Client: The site on this BLUF domain-containing protein from an unclassified Paracoccus mixes greasy helical side chains with charged strands and loops. How does a binder cover one without stranding the other?

The target is MECAFLLYKSRTGVQPRSAECSDILASARRRNEELHLSGYLHLEDGQFYQWLEGPEAALNQVAALIEADPRHYDMTYLWRGTQPQRMFGDWHMGFGSADPGTLFDWVVRSGVTVGDVAGFARGLLGFMLAGARQQQG

My 70-residue starting minibinder is DKIEELYRLMSKREKKIVEEIEEDIENYDGDLDFDTVLEILYEHRRKKGYGVFAAYYVFQQMKYYIELKQ

Backbone model:
């Protein structure tokens, strides 16, 4: 099993259209390219949600950098593990933000019926994958 | 249980917001239904800007909130 992954949530004061957000994305994309990582970052209602995947050692190195980053706080891992192959292919970091909140609407309208963390995490991954596909096109 | 796992993974800020929503639900002066709980949830989101994970928790508890008020 060659592909590790993590999914986390955190709080941030960073705004989606800010220079600070652009800097975070540019930095993440360069780092992920160098380390063969891929993922998706979603920013909504002052919260980051991020999927990150790739070689385990590289993923652990970047996770430590994310944990230490002062641009967010209250970081909580929702899902971690390994998988046979990447979900986000060669995307070094997809990005989505919603105004008004599209992930919020997914929670209250999409009919996610499993009331546990795994249900939220799988739904969130599906939401991110749909967002990434639209950015390709 | 699964609901307690969701609650445990909420930040202190998210837990405080959920408590405020639950208080508004409890103090609602009228018949409580699905649409009313959603309206309370949207109002708190608009005013406070809380995270989607807290909204997920409230949504999973909706049936319980409505039954408690009946």
């Amino acid at each position: 099993m060659e592909c590790a992954f993590l999914l986390y949530k955190s709080r941030t004061g960073v705004q989606p259209r800010s220079a600070e957000c652009s800097d975070i994305l540019a930095s993440a994309r360069r780092r992920n390219e160098e380390l063969h990582l891929s993922g998706y970052l979603h920013l909504e209602d002052g919260q980051f949600y991020q999927w990150l995947e790739g070689p385990e050692a590289a993923l652990n190195q970047v996770a430590a950098l994310i944990e230490a980053d002062p641009r967010h706080y209250d970081m909580t891992y929702l899902w971690r593990g390994t998988q046979p192959q990447r979900m986000f292919g060669d995307w070094h970091m997809g990005f989505g933000s919603a105004d008004p909140g599209t992930l919020f609407d997914w929670v209250v309208r999409s009919g996610v019926t499993v009331g546990d963390v795994a249900g939220f995490a799988r739904g969130l991954l599906g939401f991110m994958l749909a967002g990434a596909r639209q950015q390709q096109g | 249980d699964k609901i307690e796992e969701l609650y445990r993974l909420m930040s202190k800020r998210e837990k405080k917001i959920v408590e405020e929503i639950e208080e508004d639900i409890e103090n609602y002066d009228g018949d409580l239904d699905f649409d009313t709980v959603l309206e309370i949830l949207y109002e708190h989101r608009r005013k406070k800007g809380y995270g989607v994970f807290a909204a997920y928790y409230v949504f999973q508890q909706m049936k319980y909130y409505i039954e408690l008020k009946q």

Consultant: It has to match both chemistries. Initially, binder helices 3 and 4 cover target F104, V107, V108 and F120, helix 1 lies along target V117, and helix 2 meets target K9 and R11. All structures and binding verdicts here come from computation, not measurement.

Client: How does the binder mutant E5D+F59Q rank against the start?

Consultant: About level in predicted binding, so neither substitution is kept. The shorter D5 only grazes target V117, while Q59 still meets target V108, as the phenylalanine does. Binder Y56 loses its hydrogen bond to the target D116 backbone, apparently at little cost.

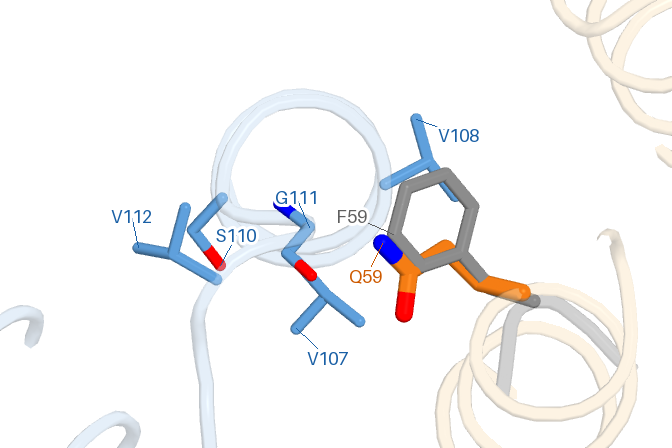
F59Q beside target V107, V108 and V112, with the old side chain gray, the new one orange and target residues blue. Only one of the repeated predictions is pictured each time, with dashes for its possible hydrogen bonds; the text counts only contacts that most of the models share.

Client: What does L9G do to predicted affinity?

Consultant: It falls sharply, and no reliable pose emerges. Binder L9, in helix 1, rests against target T76 and V117 and makes a backbone hydrogen bond to target K9. Glycine removes that nonpolar bulk and may also loosen the helix.

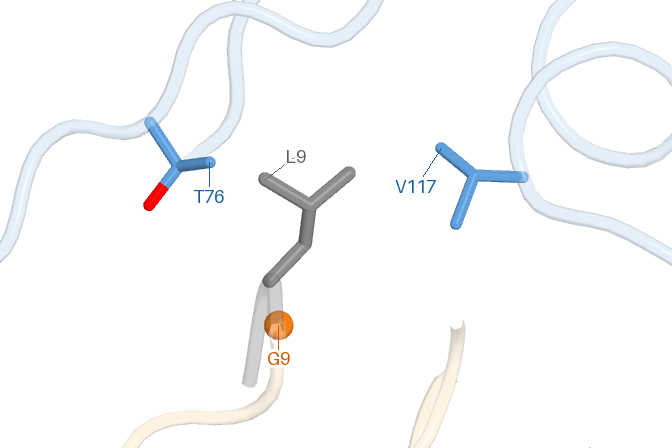
L9G with target T76 and V117.

Client: Does L9A+R45Y compromise recognition?

Consultant: Yes, predicted recognition is weaker, and the pose is uncertain. Alanine offers little of leucine's reach, and tyrosine cannot form the salt bridges that binder R45, in helix 3, makes with target E44 and D45. Either could contribute.

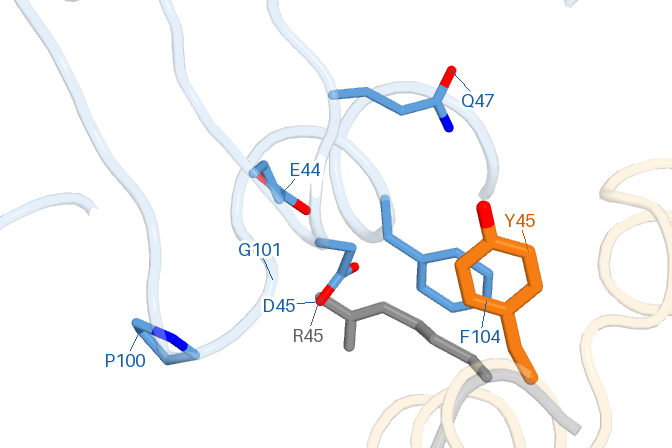
R45Y with target E44, D45 and F104.

Client: If we make Y56S+Q60V, do we lose affinity?

Consultant: Yes, the predicted loss is large, with no dependable pose. In helix 4, binder Y56 lies against target V107 and F120 and hydrogen-bonds to the backbone of target V114 and D116, while binder Q60 touches target G115. Losing the ring is a plausible cause, but this pair cannot establish that.

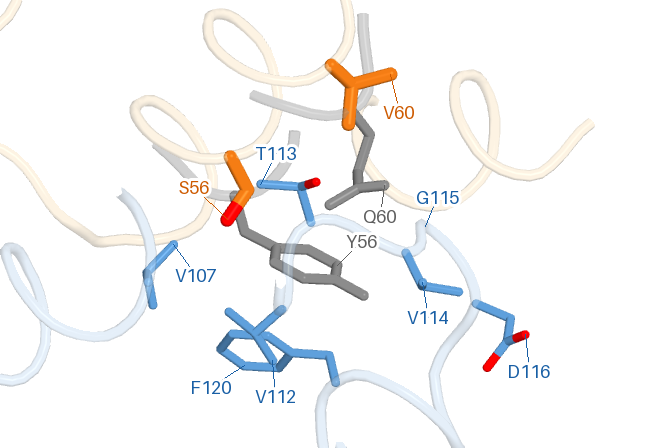
Y56S+Q60V with target V107, G115, D116 and F120.

Client: Where does Y50V rank?

Consultant: Above the start in predicted binding, so it becomes the current lead. This binder loop position goes from resting on target F104 to merely brushing it. However, binder V52 gains contact with target Y49 and a backbone hydrogen bond to target Q47. The smaller residue may let its neighbor settle closer.

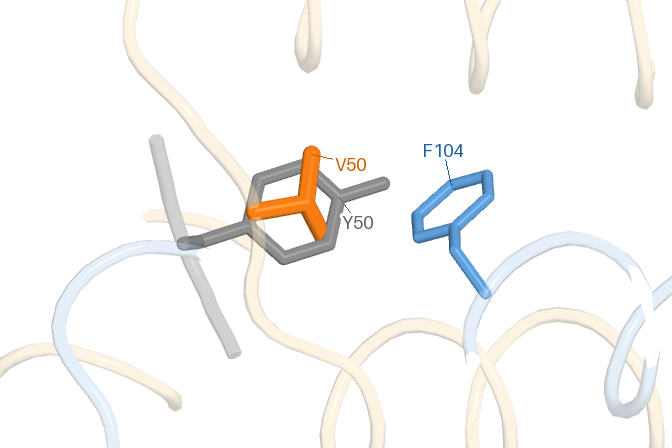
Y50V with target F104.

Client: How does predicted affinity respond to L38T+R45S?

Consultant: It drops steeply, and the binder cannot be placed with confidence. In the current lead, L38 covers target V108, and R45 touches target F104 while pairing with target E44 and D45. Two small polar replacements probably leave helix 3 too little to offer, though their effects cannot be separated.

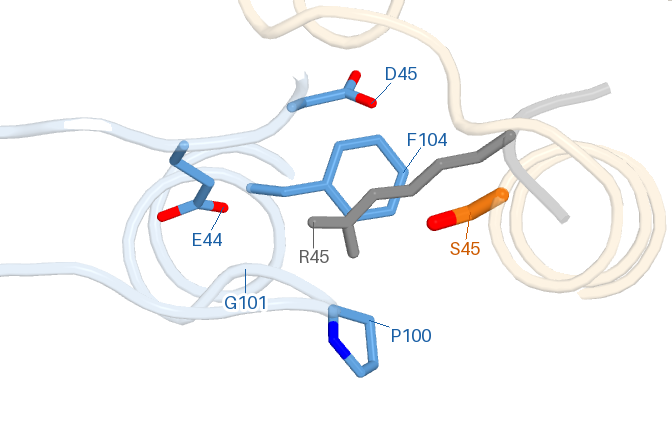
R45S with target E44, D45 and F104.

Client: Does L9N impair recognition?

Consultant: Yes, severely in the prediction, again without a trustworthy pose. Asparagine is near leucine in size, but its amide is a poor partner for target V117 and the methyl of target T76. Taken with the glycine result, this suggests that the position needs nonpolar bulk.

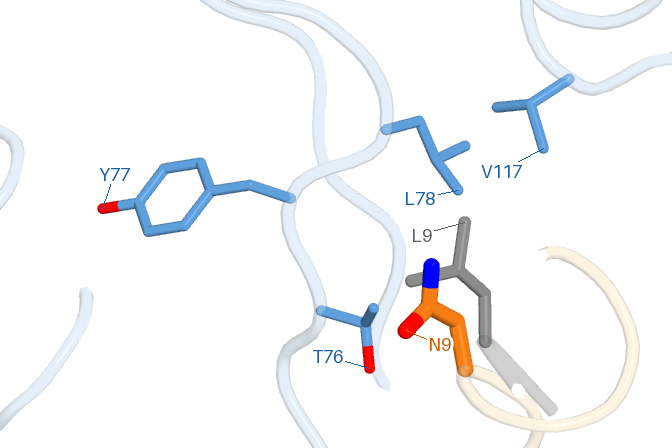
L9N laid onto the earlier design's pose, with target T76, L78 and V117.

Client: Would E14G cost us affinity?

Consultant: Yes, a great deal of predicted affinity. Binder E14, in helix 2, forms a salt bridge with target K9 and a hydrogen bond with target Q47; glycine holds no steady contact. Binder L9, S11 and L38 also lose contacts, and new ones to target R109 and V112 do not compensate. The carboxylate likely helps position the whole binder.

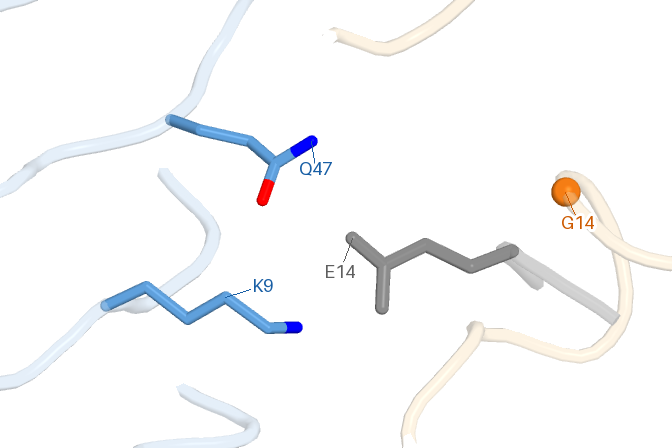
E14G with target K9 and Q47.

Client: How does L38F+F53L compare with the current lead?

Consultant: Far below it in predicted binding. F38 still meets target V108. In helix 4, L53 keeps target K9 and F120 but loses the phenylalanine's contact with target L78 and its backbone hydrogen bond to target Y49. Binder L9 and V52 lose backbone bonds too. Leucine may fill this space poorly, or the added bulk at 38 may shift the fit.

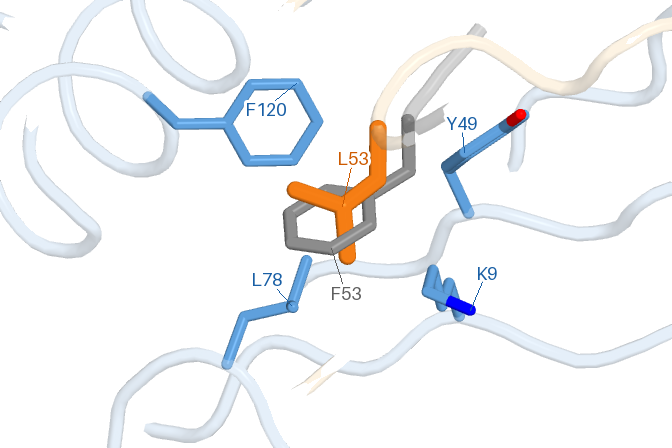
F53L with target K9, Y49, L78 and F120.

Client: What happens to predicted affinity with K2I?

Consultant: It falls. At the start of helix 1, isoleucine touches target D116, as lysine does, and adds target G115. Yet binder L6 loses target D116, L38 loses target V108, and Y56 loses a hydrogen bond to the target F120 backbone. Lysine's charge may suit the acidic neighbor, although the current lead shows no salt bridge there.

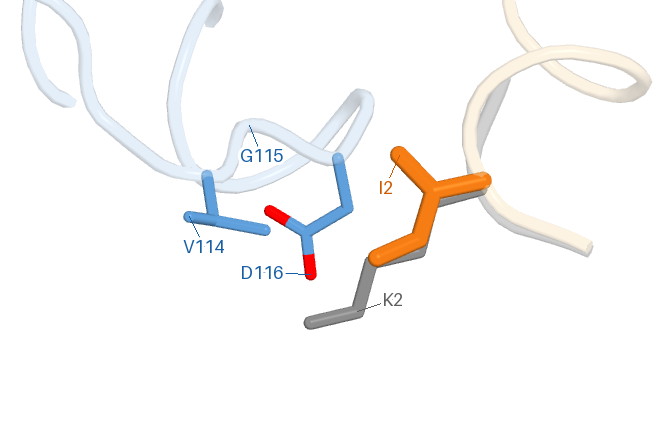
K2I with target V114, G115 and D116.

Client: Does Y42R+F59I compromise recognition?

Consultant: No, predicted recognition improves, and both substitutions join the current lead. In helix 3, R42 keeps target F104 but gives up the tyrosine's contact with target V108 and hydrogen bond to target D105. I59 keeps target V108 and trades target V112 for V107. A branched aliphatic chain may nest well among these valines, but neither substitution can be credited alone.

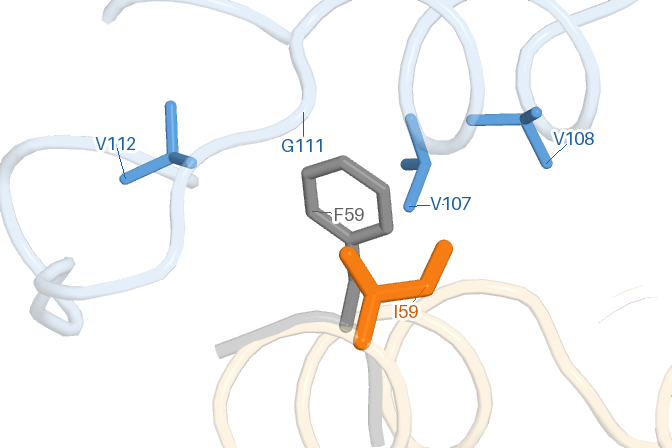
F59I with target V107, V108 and V112.

Client: If we make L38E, do we lose affinity?

Consultant: No, predicted affinity is about the same, and L38 stays. Glutamate still touches target V108 and adds a salt bridge to target R109. However, binder R42 now sits near that same positive charge, and binder I59 loses target V107. The gains and losses may cancel.

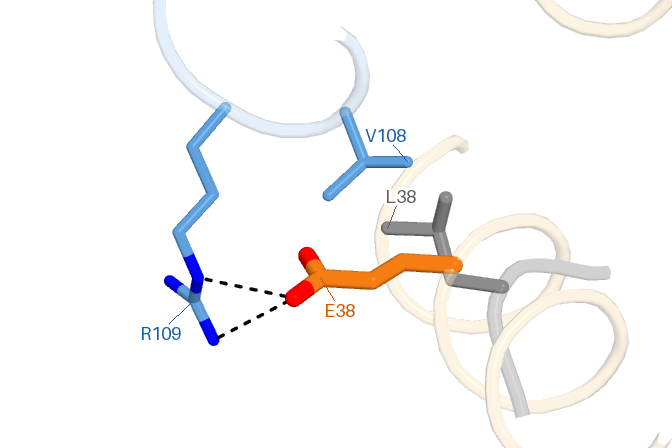
L38E with target V108 and R109.

Client: Where does V52A stand against the current lead?

Consultant: Above it in predicted binding, so it is carried forward. Early in helix 4, alanine keeps target L103 and F120 and the backbone bond to target Y49, but sheds side-chain contacts including target F104 and V107. Binder Y56 gains target G115. Less crowding or alanine's preference for helices could explain a gain that the contacts alone do not.

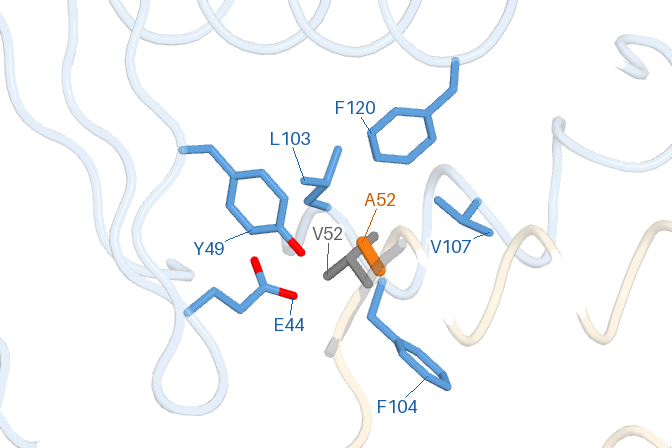
V52A with target Y49, L103, F104 and F120.

Client: What is the predicted effect of S11D+R45H on affinity?

Consultant: It rises, and both enter the current lead. In the loop before helix 2, binder D11 gains a salt bridge to target R11, though it stays against the like-charged target D74. H45 keeps target F104 but surrenders the salt bridges to target E44 and D45, so those are evidently dispensable in this combination. The new charge pair may drive the gain, but it is not isolated.

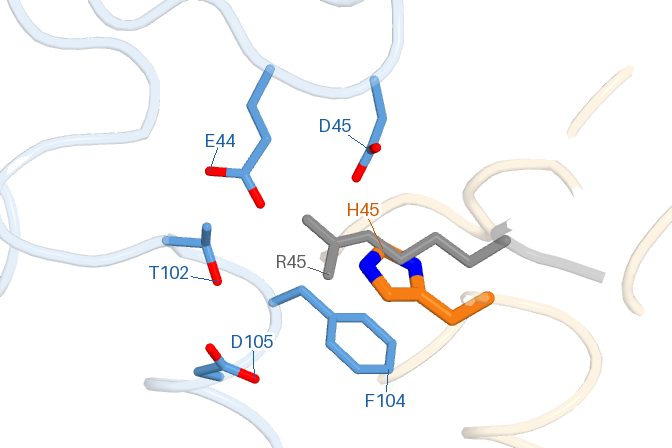
R45H with target E44, D45 and F104.

Client: Does E5V+F53Y harm recognition?

Consultant: No, predicted recognition is essentially unaffected, and neither is adopted. V5 makes only glancing contact with target V117, where glutamate rests more fully. Y53 meets target K9 and F120 just as phenylalanine does, so the ring appears to do the same job with a hydroxyl attached.

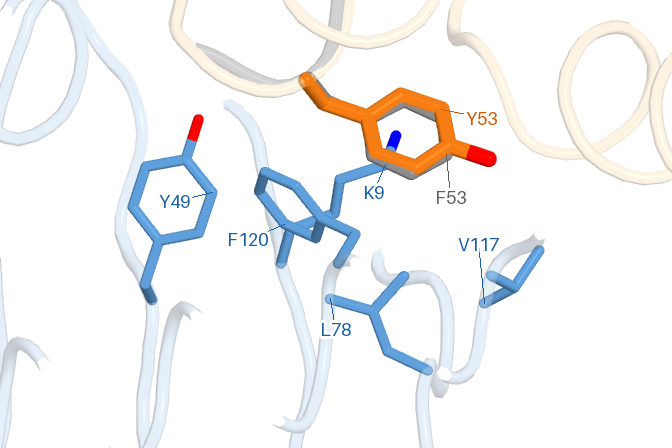
F53Y with target K9, Y49, L78 and F120.

Client: Do we give up affinity with Y56F?

Consultant: No, predicted affinity holds about steady, and Y56 stays. Phenylalanine keeps target V107, G115 and F120 and touches target D116, but lacks the hydrogen bonds to the D116 and F120 backbone. The ring therefore seems to matter more than the hydroxyl.

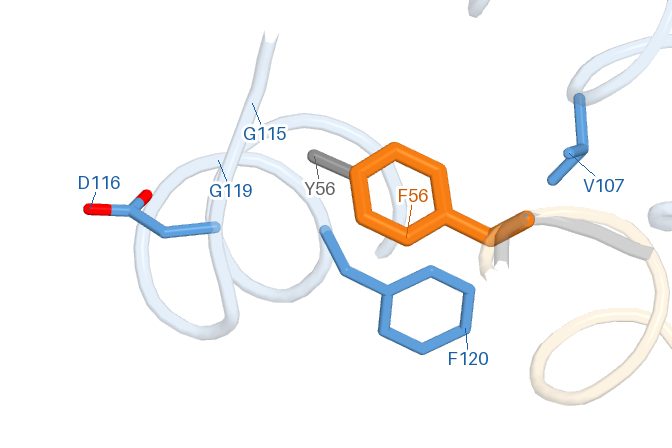
Y56F with target V107, G115, D116 and F120.

Client: Which design comes out best overall?

Consultant: The one carrying S11D+Y42R+R45H+Y50V+V52A+F59I. It is predicted to bind far better than the start, with a confidently modelled interface.

Its sequence is DKIEELYRLMDKREKKIVEEIEEDIENYDGDLDFDTVLEILREHHRKKGVGAFAAYYVIQQMKYYIELKQ

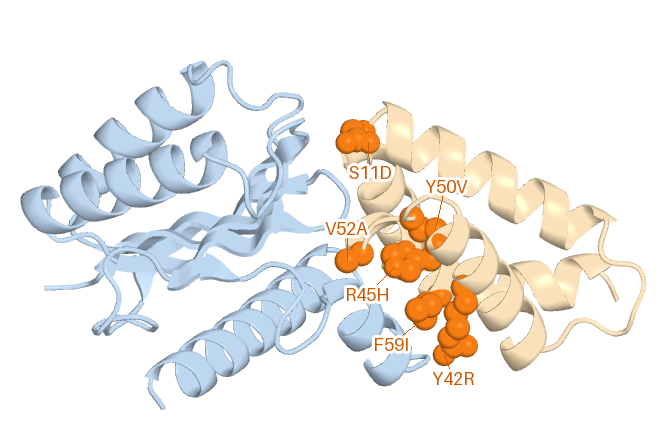
The final complex, with the target pale blue, the binder pale orange and side chains that differ from the start as orange spheres.

Client: So what does this target want from a binder?

Consultant: The predictions most clearly favor nonpolar leucine at binder position 9, against target T76 and V117, and an acid at 14, facing target K9 and Q47. They also support aromatic rings at 53 and 56 around target F120, with hydroxyls optional, and lysine over isoleucine at 2, beside target D116.

Smaller side chains are favored at 50 and 52, near target F104 and L103. Isoleucine at 59 among the target's valines and aspartate at 11 beside target R11 look useful, though each arrives with a partner substitution. Binder L41, H45 and A55 cover target F104, while position 5 seems tolerant.

The predictions argue against glycine at 9 or 14, a polar amide at 9, and shrinking 38 and 45, or 56 and 60, together. Added contacts are no guarantee of better predicted binding, as the salt bridge at 38 shows.